Q: The target is a DUF1349 domain-containing protein from Mariniphaga.

Target sequence: MNPDHFYWINPPRKYELNEGILTVQTDSETDFWQRTYYEFSNSNAPAWLTKITGDFTFSVKTAFNTRNRYDQCGVLLYIDDENWVKVSIEHENEQFARLGSVVTNLGFSDWATTDIPFPVHKMNYRLSLRGQDILVENAAQSEAFRQMRIAHLHKSVQNAGVGIYACSPLDSSFEAAFSNFKMGPCAWVEH

Starting minibinder: SSSSSSGGQGELERLLLAASLLFDDDTFESLEAFEDWLAALIDADSDDPLAGLSPAQQRLVREARRALREEGGDMSLADYFARRRAARR

Here is the predicted structure of the unmutated complex.
Amino acid sequence: MNPDHFYWINPPRKYELNEGILTVQTDSETDFWQRTYYEFSNSNAPAWLTKITGDFTFSVKTAFNTRNRYDQCGVLLYIDDENWVKVSIEHENEQFARLGSVVTNLGFSDWATTDIPFPVHKMNYRLSLRGQDILVENAAQSEAFRQMRIAHLHKSVQNAGVGIYACSPLDSSFEAAFSNFKMGPCAWVEH
Amino acid sequence: SSSSSSGGQGELERLLLAASLLFDDDTFESLEAFEDWLAALIDADSDDPLAGLSPAQQRLVREARRALREEGGDMSLADYFARRRAARR
Repeated sequence: MNPDHFYWINPPRKYELNEGILTVQTDSETDFWQRTYYEFSNSNAPAWLTKITGDFTFSVKTAFNTRNRYDQCGVLLYIDDENWVKVSIEHENEQFARLGSVVTNLGFSDWATTDIPFPVHKMNYRLSLRGQDILVENAAQSEAFRQMRIAHLHKSVQNAGVGIYACSPLDSSFEAAFSNFKMGPCAWVEH
Repeated sequence: SSSSSSGGQGELERLLLAASLLFDDDTFESLEAFEDWLAALIDADSDDPLAGLSPAQQRLVREARRALREEGGDMSLADYFARRRAARR
């Protein structure tokens, strides 16, 4: 991974990159969401992205100490403020968190979740693009990646970026760490 | 209140998350086993346990030792993890 090829959108107030590990302290009242159900739009969350060139597979390991409702970090594929995909574990309470993805096409977010037990402190993600279709996968630590979401992006991905994001939608802050950034040819095979 | 975790802002928390990624913890039985191992490494008074670690791993351990002394006073990392586990129960 060449960090010179990554750029920030909404840069966070505090981050460090050392030994191939990016750490981010989230800023309060940050999110990615468009309209659906909650009737608000927000695209102010920090994201560290690399520009895509055609089909790809991106993967990253994450570690985090989320503690307030909606604290989250994970993968973002970003076309513009109204067209993106985010993948994360979102904190809910002391009993469970939500492993989930949000696909936002043309300004409307579509959120899919599965409750998982809290505490949870790590998750690995892999996101593949084939044409305008995406595959999202997750893996707990040493487990194999498993399918989480397939979706279509309606807006062209030609100028999209892919990478990580971290945010705290309420008055909160937590630490997120990211490592093992991998970007390469699309590895999505028929299943 | 008294059950709150200190999972927030400090350099120690950043370094502990970086450690969870930099060390290959796939061989550990659980998060608690990894935490116990890491605490033994960081709480040690000598560099003898660092033999065999990569230079990046050694730098991280030394930074975490420094951060613990600056943020935790006399509290060991083992005590820090024990408090954090109790707050989650």

A: All structures here are computed, so every effect on binding is a prediction rather than a measurement.

Q: What does S20Y/D25R do to the binder?

A: It is predicted to be strongly deleterious. In the parent, S20 in helix 1 makes a backbone hydrogen bond to target K122, and D25 in the following loop forms a salt bridge with that lysine. The variant cannot be placed reliably on the target. Arginine may repel K122, or tyrosine may be too bulky, but the pair leaves the cause open.

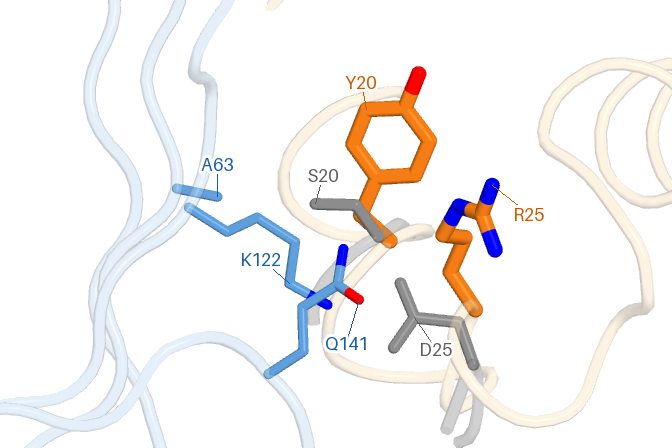
S20Y/D25R near target A63, K122 and Q141, with old side chains in gray, new ones in orange and target residues in blue. Dashes in these pictures mark polar contacts in a single prediction; the description keeps to bonds found in a majority of the models.

Q: What about S20N alone?

A: It is predicted to be neutral. Asparagine keeps the backbone bond to target K122 and also rests against it. The binder shifts, gaining contacts with target K61 and T62 while losing some around E16, I21 and T23. These changes may cancel, and the starting design remains the parent.

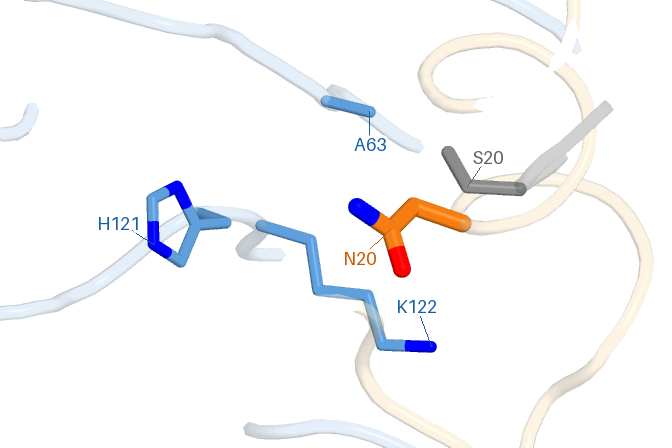
S20N beside target A63, H121 and K122.

Q: How does G7D/L22Y fare?

A: This is a much poorer predicted binder. G7, in the binder's opening loop, has no lasting target contact, while L22 in helix 1 leans on target I21. No dependable bound arrangement emerges for the variant. A larger ring could disturb that hydrophobic contact, though the loss of glycine's flexibility could also matter.

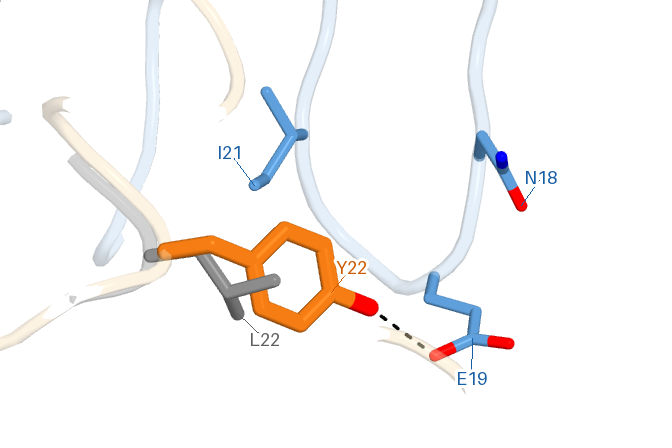
L22Y near target N18, E19 and I21.

Q: And A18E, in helix 1?

A: Little change in binding is expected. The alanine touches target I21, whereas glutamate lies against neighboring T23. One modest contact seems to replace another, and the parent stays.

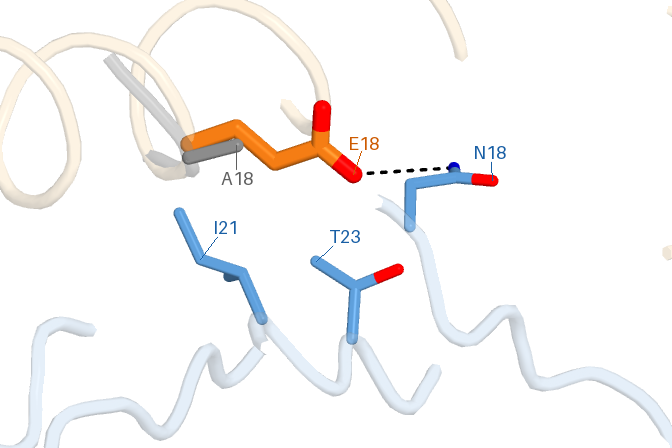
A18E with target N18, I21 and T23.

Q: What happens with S20M/D25S?

A: The pair is predicted to be beneficial and becomes the parent. Methionine lies against target K122, where serine offered a backbone hydrogen bond, and position 25 trades its salt bridge to K122 for a hydrogen bond. Binder L17 also picks up target N65. Methionine's flexible, nonpolar chain plausibly suits the hydrocarbon stem of lysine, but neither mutation can take the credit alone.

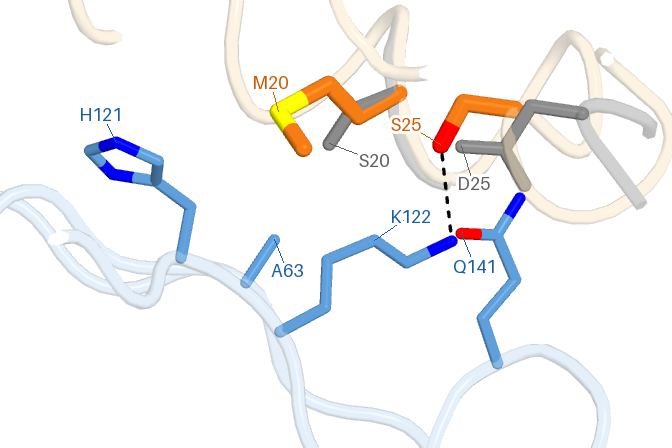
S20M/D25S around target A63, H121, K122 and Q141.

Q: What does R59E do in helix 3?

A: It is expected to hurt. Binder R59 forms a salt bridge with E19 in a target loop, and glutamate finds no steady partner. Losing that attraction, and bringing a negative charge near an acidic residue, probably explains the decline.

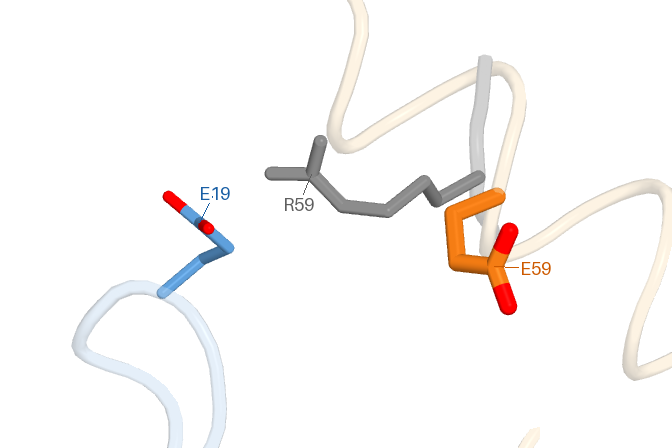
R59E opposite target E19.

Q: How about M20Q/S25E?

A: The variant is a far poorer predicted binder. Glutamine gives up methionine's contact with target K122 and only grazes A63 and H121. Glutamate replaces serine's hydrogen bond with a salt bridge to K122 and a hydrogen bond to H121. Elsewhere, binder L17 loses target N65, and target E16 gains both a salt bridge from binder R14 and a like-charged neighbor in binder E11. Lost nonpolar contact may outweigh the polar gains, though the mutations' effects cannot be separated.

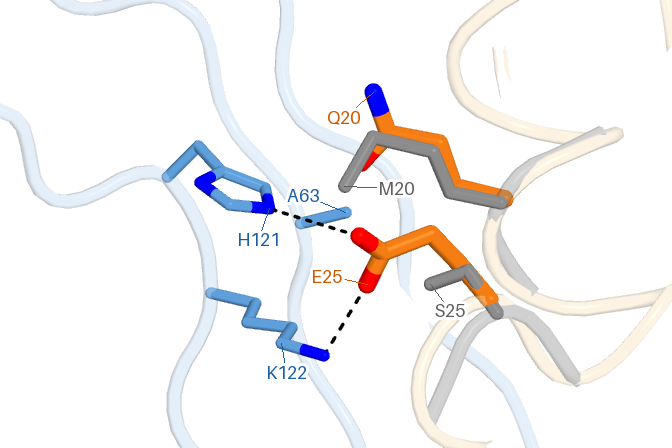
M20Q/S25E beside target A63, H121 and K122.

Q: What is the result of L17Y/L22I, both in helix 1?

A: The pair is expected to hurt badly. Binder L17 nestles among target A63, F64, N65 and E175, and L22 meets target I21. The variant's position on the target is too uncertain to read contacts from. Tyrosine may overfill the site, although isoleucine's different branching could contribute.

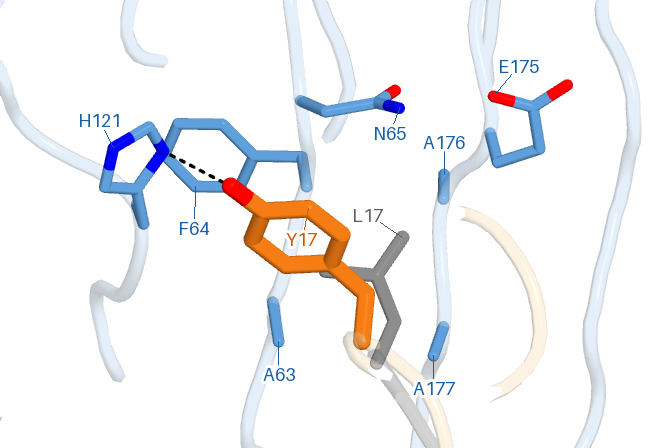
L17Y among target A63, F64, N65, H121, E175, A176 and A177.

Q: And E63R, in helix 3?

A: This gives a better predicted binder, which takes over as the parent. The glutamate has no stable target partner, but arginine forms a salt bridge with E16 on a target strand. A long, positive side chain appears to suit this acidic patch, even though binder L17 loses touch with target N65.

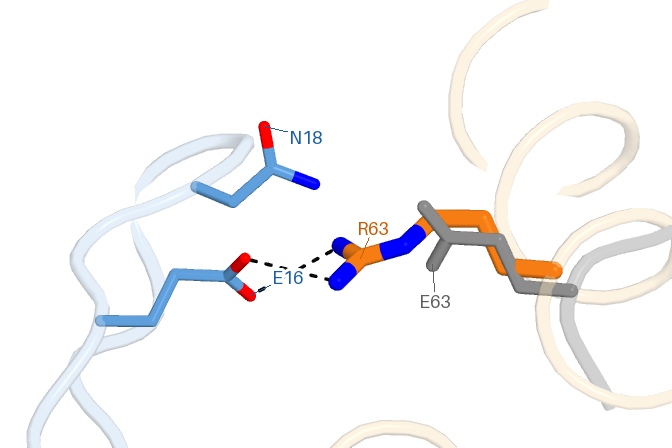
E63R near target E16 and N18.

Q: What follows from M20R/A56L?

A: Together they are predicted to be highly deleterious. Methionine's side-chain contact and backbone bond with target K122 disappear. Arginine instead touches target A63 and hydrogen-bonds to N65 and the F64 backbone. In helix 3, leucine contacts target E19 just as alanine does. Binder L17 gains target A177, while L21 loses target I21. Leaving K122, perhaps through charge repulsion, may be costly, but A56L could share the blame.

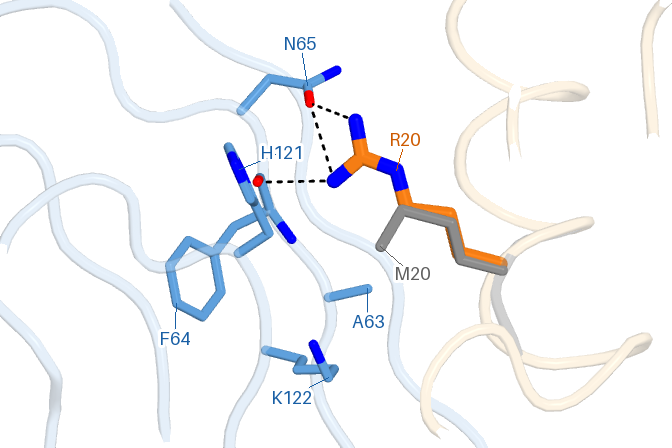
M20R with target A63, F64, N65, H121 and K122.

Q: Does D24E, in the loop after helix 1, make a difference?

A: It is predicted to be neutral. Aspartate only brushes target K61, and the longer glutamate only brushes K122, so neither seems to contribute much here. Binder L21 loses its contact with target I21 without evident cost, and the parent is kept.

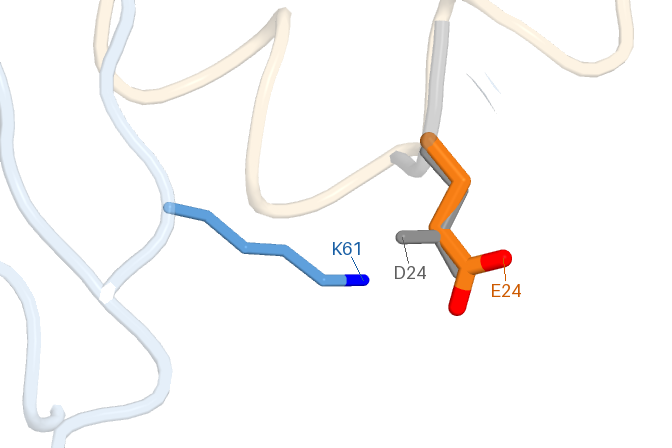
D24E near target K61.

Q: What about L17E/A56M?

A: Predicted binding is much poorer. In the parent, L17 sits against target A63, F64, E175 and A176, and A56 against target E19. The variant yields no trustworthy complex. Putting a negative charge on a partly hydrophobic surface beside E175 is a plausible cause, though methionine's role is unresolved.

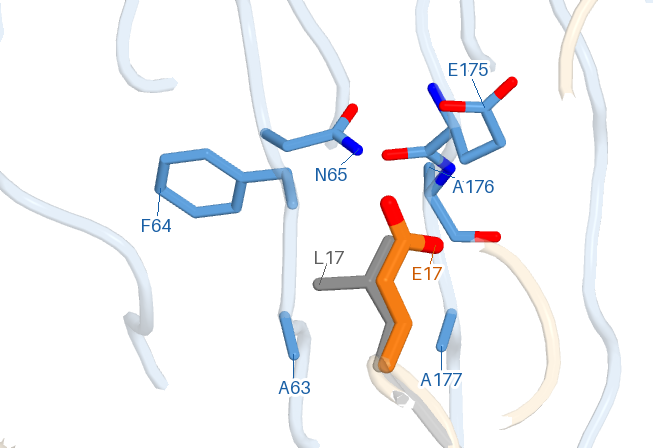
L17E, overlaid on the parent's pose, with target A63, F64, N65, E175, A176 and A177.

Q: How does S25A compare with the parent?

A: It is expected to bind about as well, and is not carried forward. Alanine drops serine's hydrogen bond to target K122, leaving only a faint contact, and binder M20 loses its backbone bond to that lysine. Neither bond appears essential.

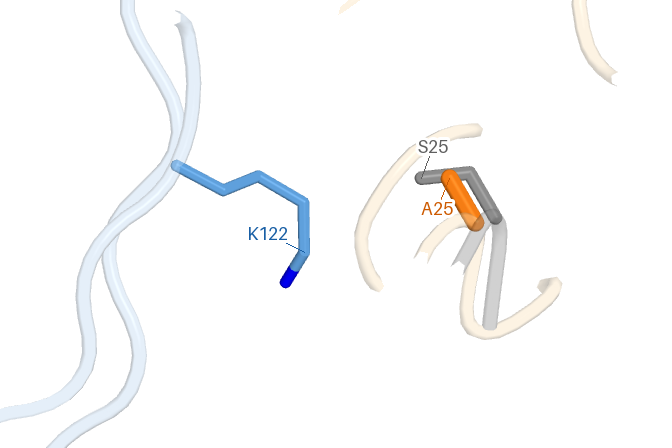
S25A beside target K122.

Q: And A18Q?

A: The predicted effect is neutral, so the parent is unchanged. Glutamine keeps alanine's contact with target I21 and adds hydrogen bonds to E16 and T23, while L31 in binder helix 2 loses target H121. Exposed hydrogen bonds may do little more than replace bonds to water, which would fit the similar result with A18E.

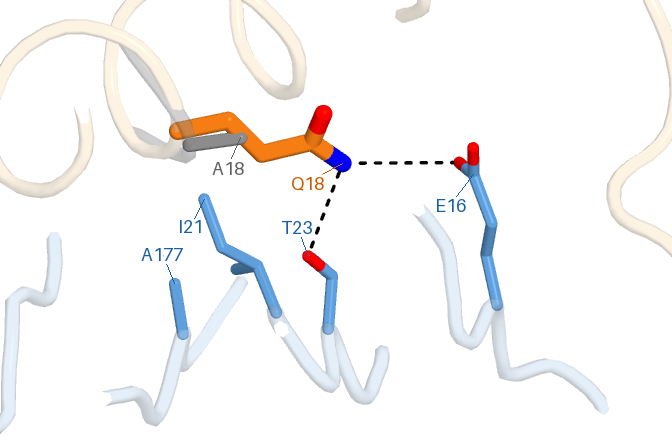
A18Q with target E16, I21, T23 and A177.

Q: What does L17V do?

A: It is expected to help, and it is carried forward. Valine keeps leucine's contacts with target F64 and E175 but exchanges A63 and A176 for N65 and A177. Binder M20 moves its side-chain contact from target K122 to A63 and H121, and binder Q9 gains a backbone hydrogen bond to target K14. A smaller hydrophobic side chain may let the helix settle more comfortably, consistent with the poor predictions for variants carrying bulky tyrosine or charged glutamate here.

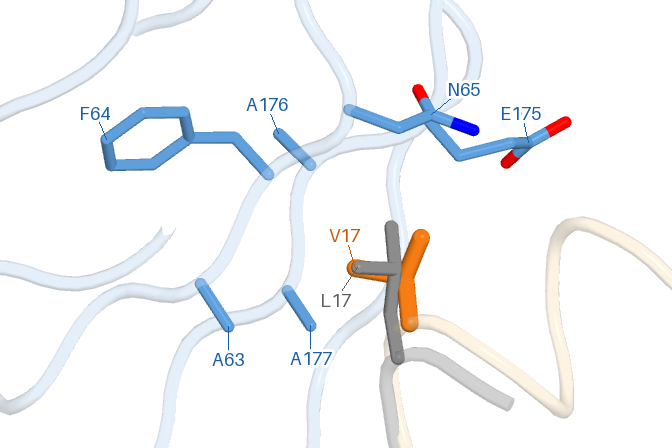
L17V among target A63, F64, N65, E175, A176 and A177.

Q: Which design is best overall?

A: The one combining L17V/S20M/D25S/E63R. It is a far better predicted binder than the starting design, and its interface is modeled with confidence.

Final sequence: SSSSSSGGQGELERLLVAAMLLFDSDTFESLEAFEDWLAALIDADSDDPLAGLSPAQQRLVRRARRALREEGGDMSLADYFARRRAARR

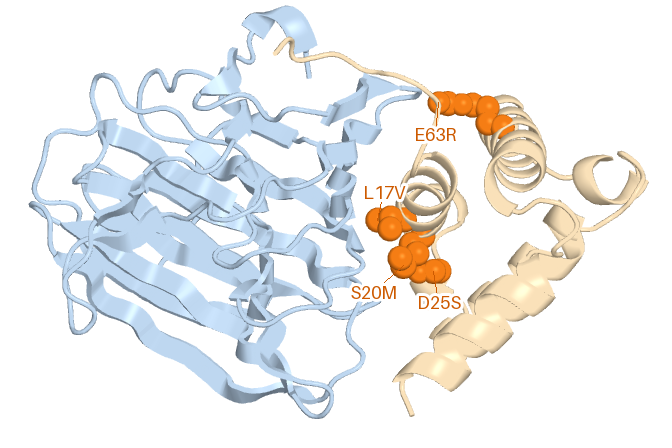
The final complex, with the target in pale blue, the binder in pale orange and side chains that differ from the start as orange spheres.

Q: What does this target want from a binder?

A: The predictions favor a helix that lays nonpolar side chains across the target's strands. Compact valine suits binder position 17, against target F64, N65, E175 and A177. Binder L21, never varied, spans target I21, K61, A63 and A177 through S179, with L22 also touching I21. Methionine at binder position 20, favored together with D25S, covers target A63 and H121.

Around this core, the predictions favor complementary charges. Binder R59 pairs with target E19, and binder R14 and R63 with target E16, with single mutations supporting arginine at both 59 and 63. Binder D24 and D26 pair with target K122 in the final model. Binder positions 18, 24 and 25 tolerate the single substitutions tried, and the extra hydrogen bonds at 18 bring no predicted gain.

The clearest thing to avoid is an acidic residue at binder position 59. Bulky or charged residues at 17, tyrosine, glutamine or arginine at 20, arginine or glutamate at 25, and replacements for L22 or A56 also look risky, although that evidence comes only from paired mutations.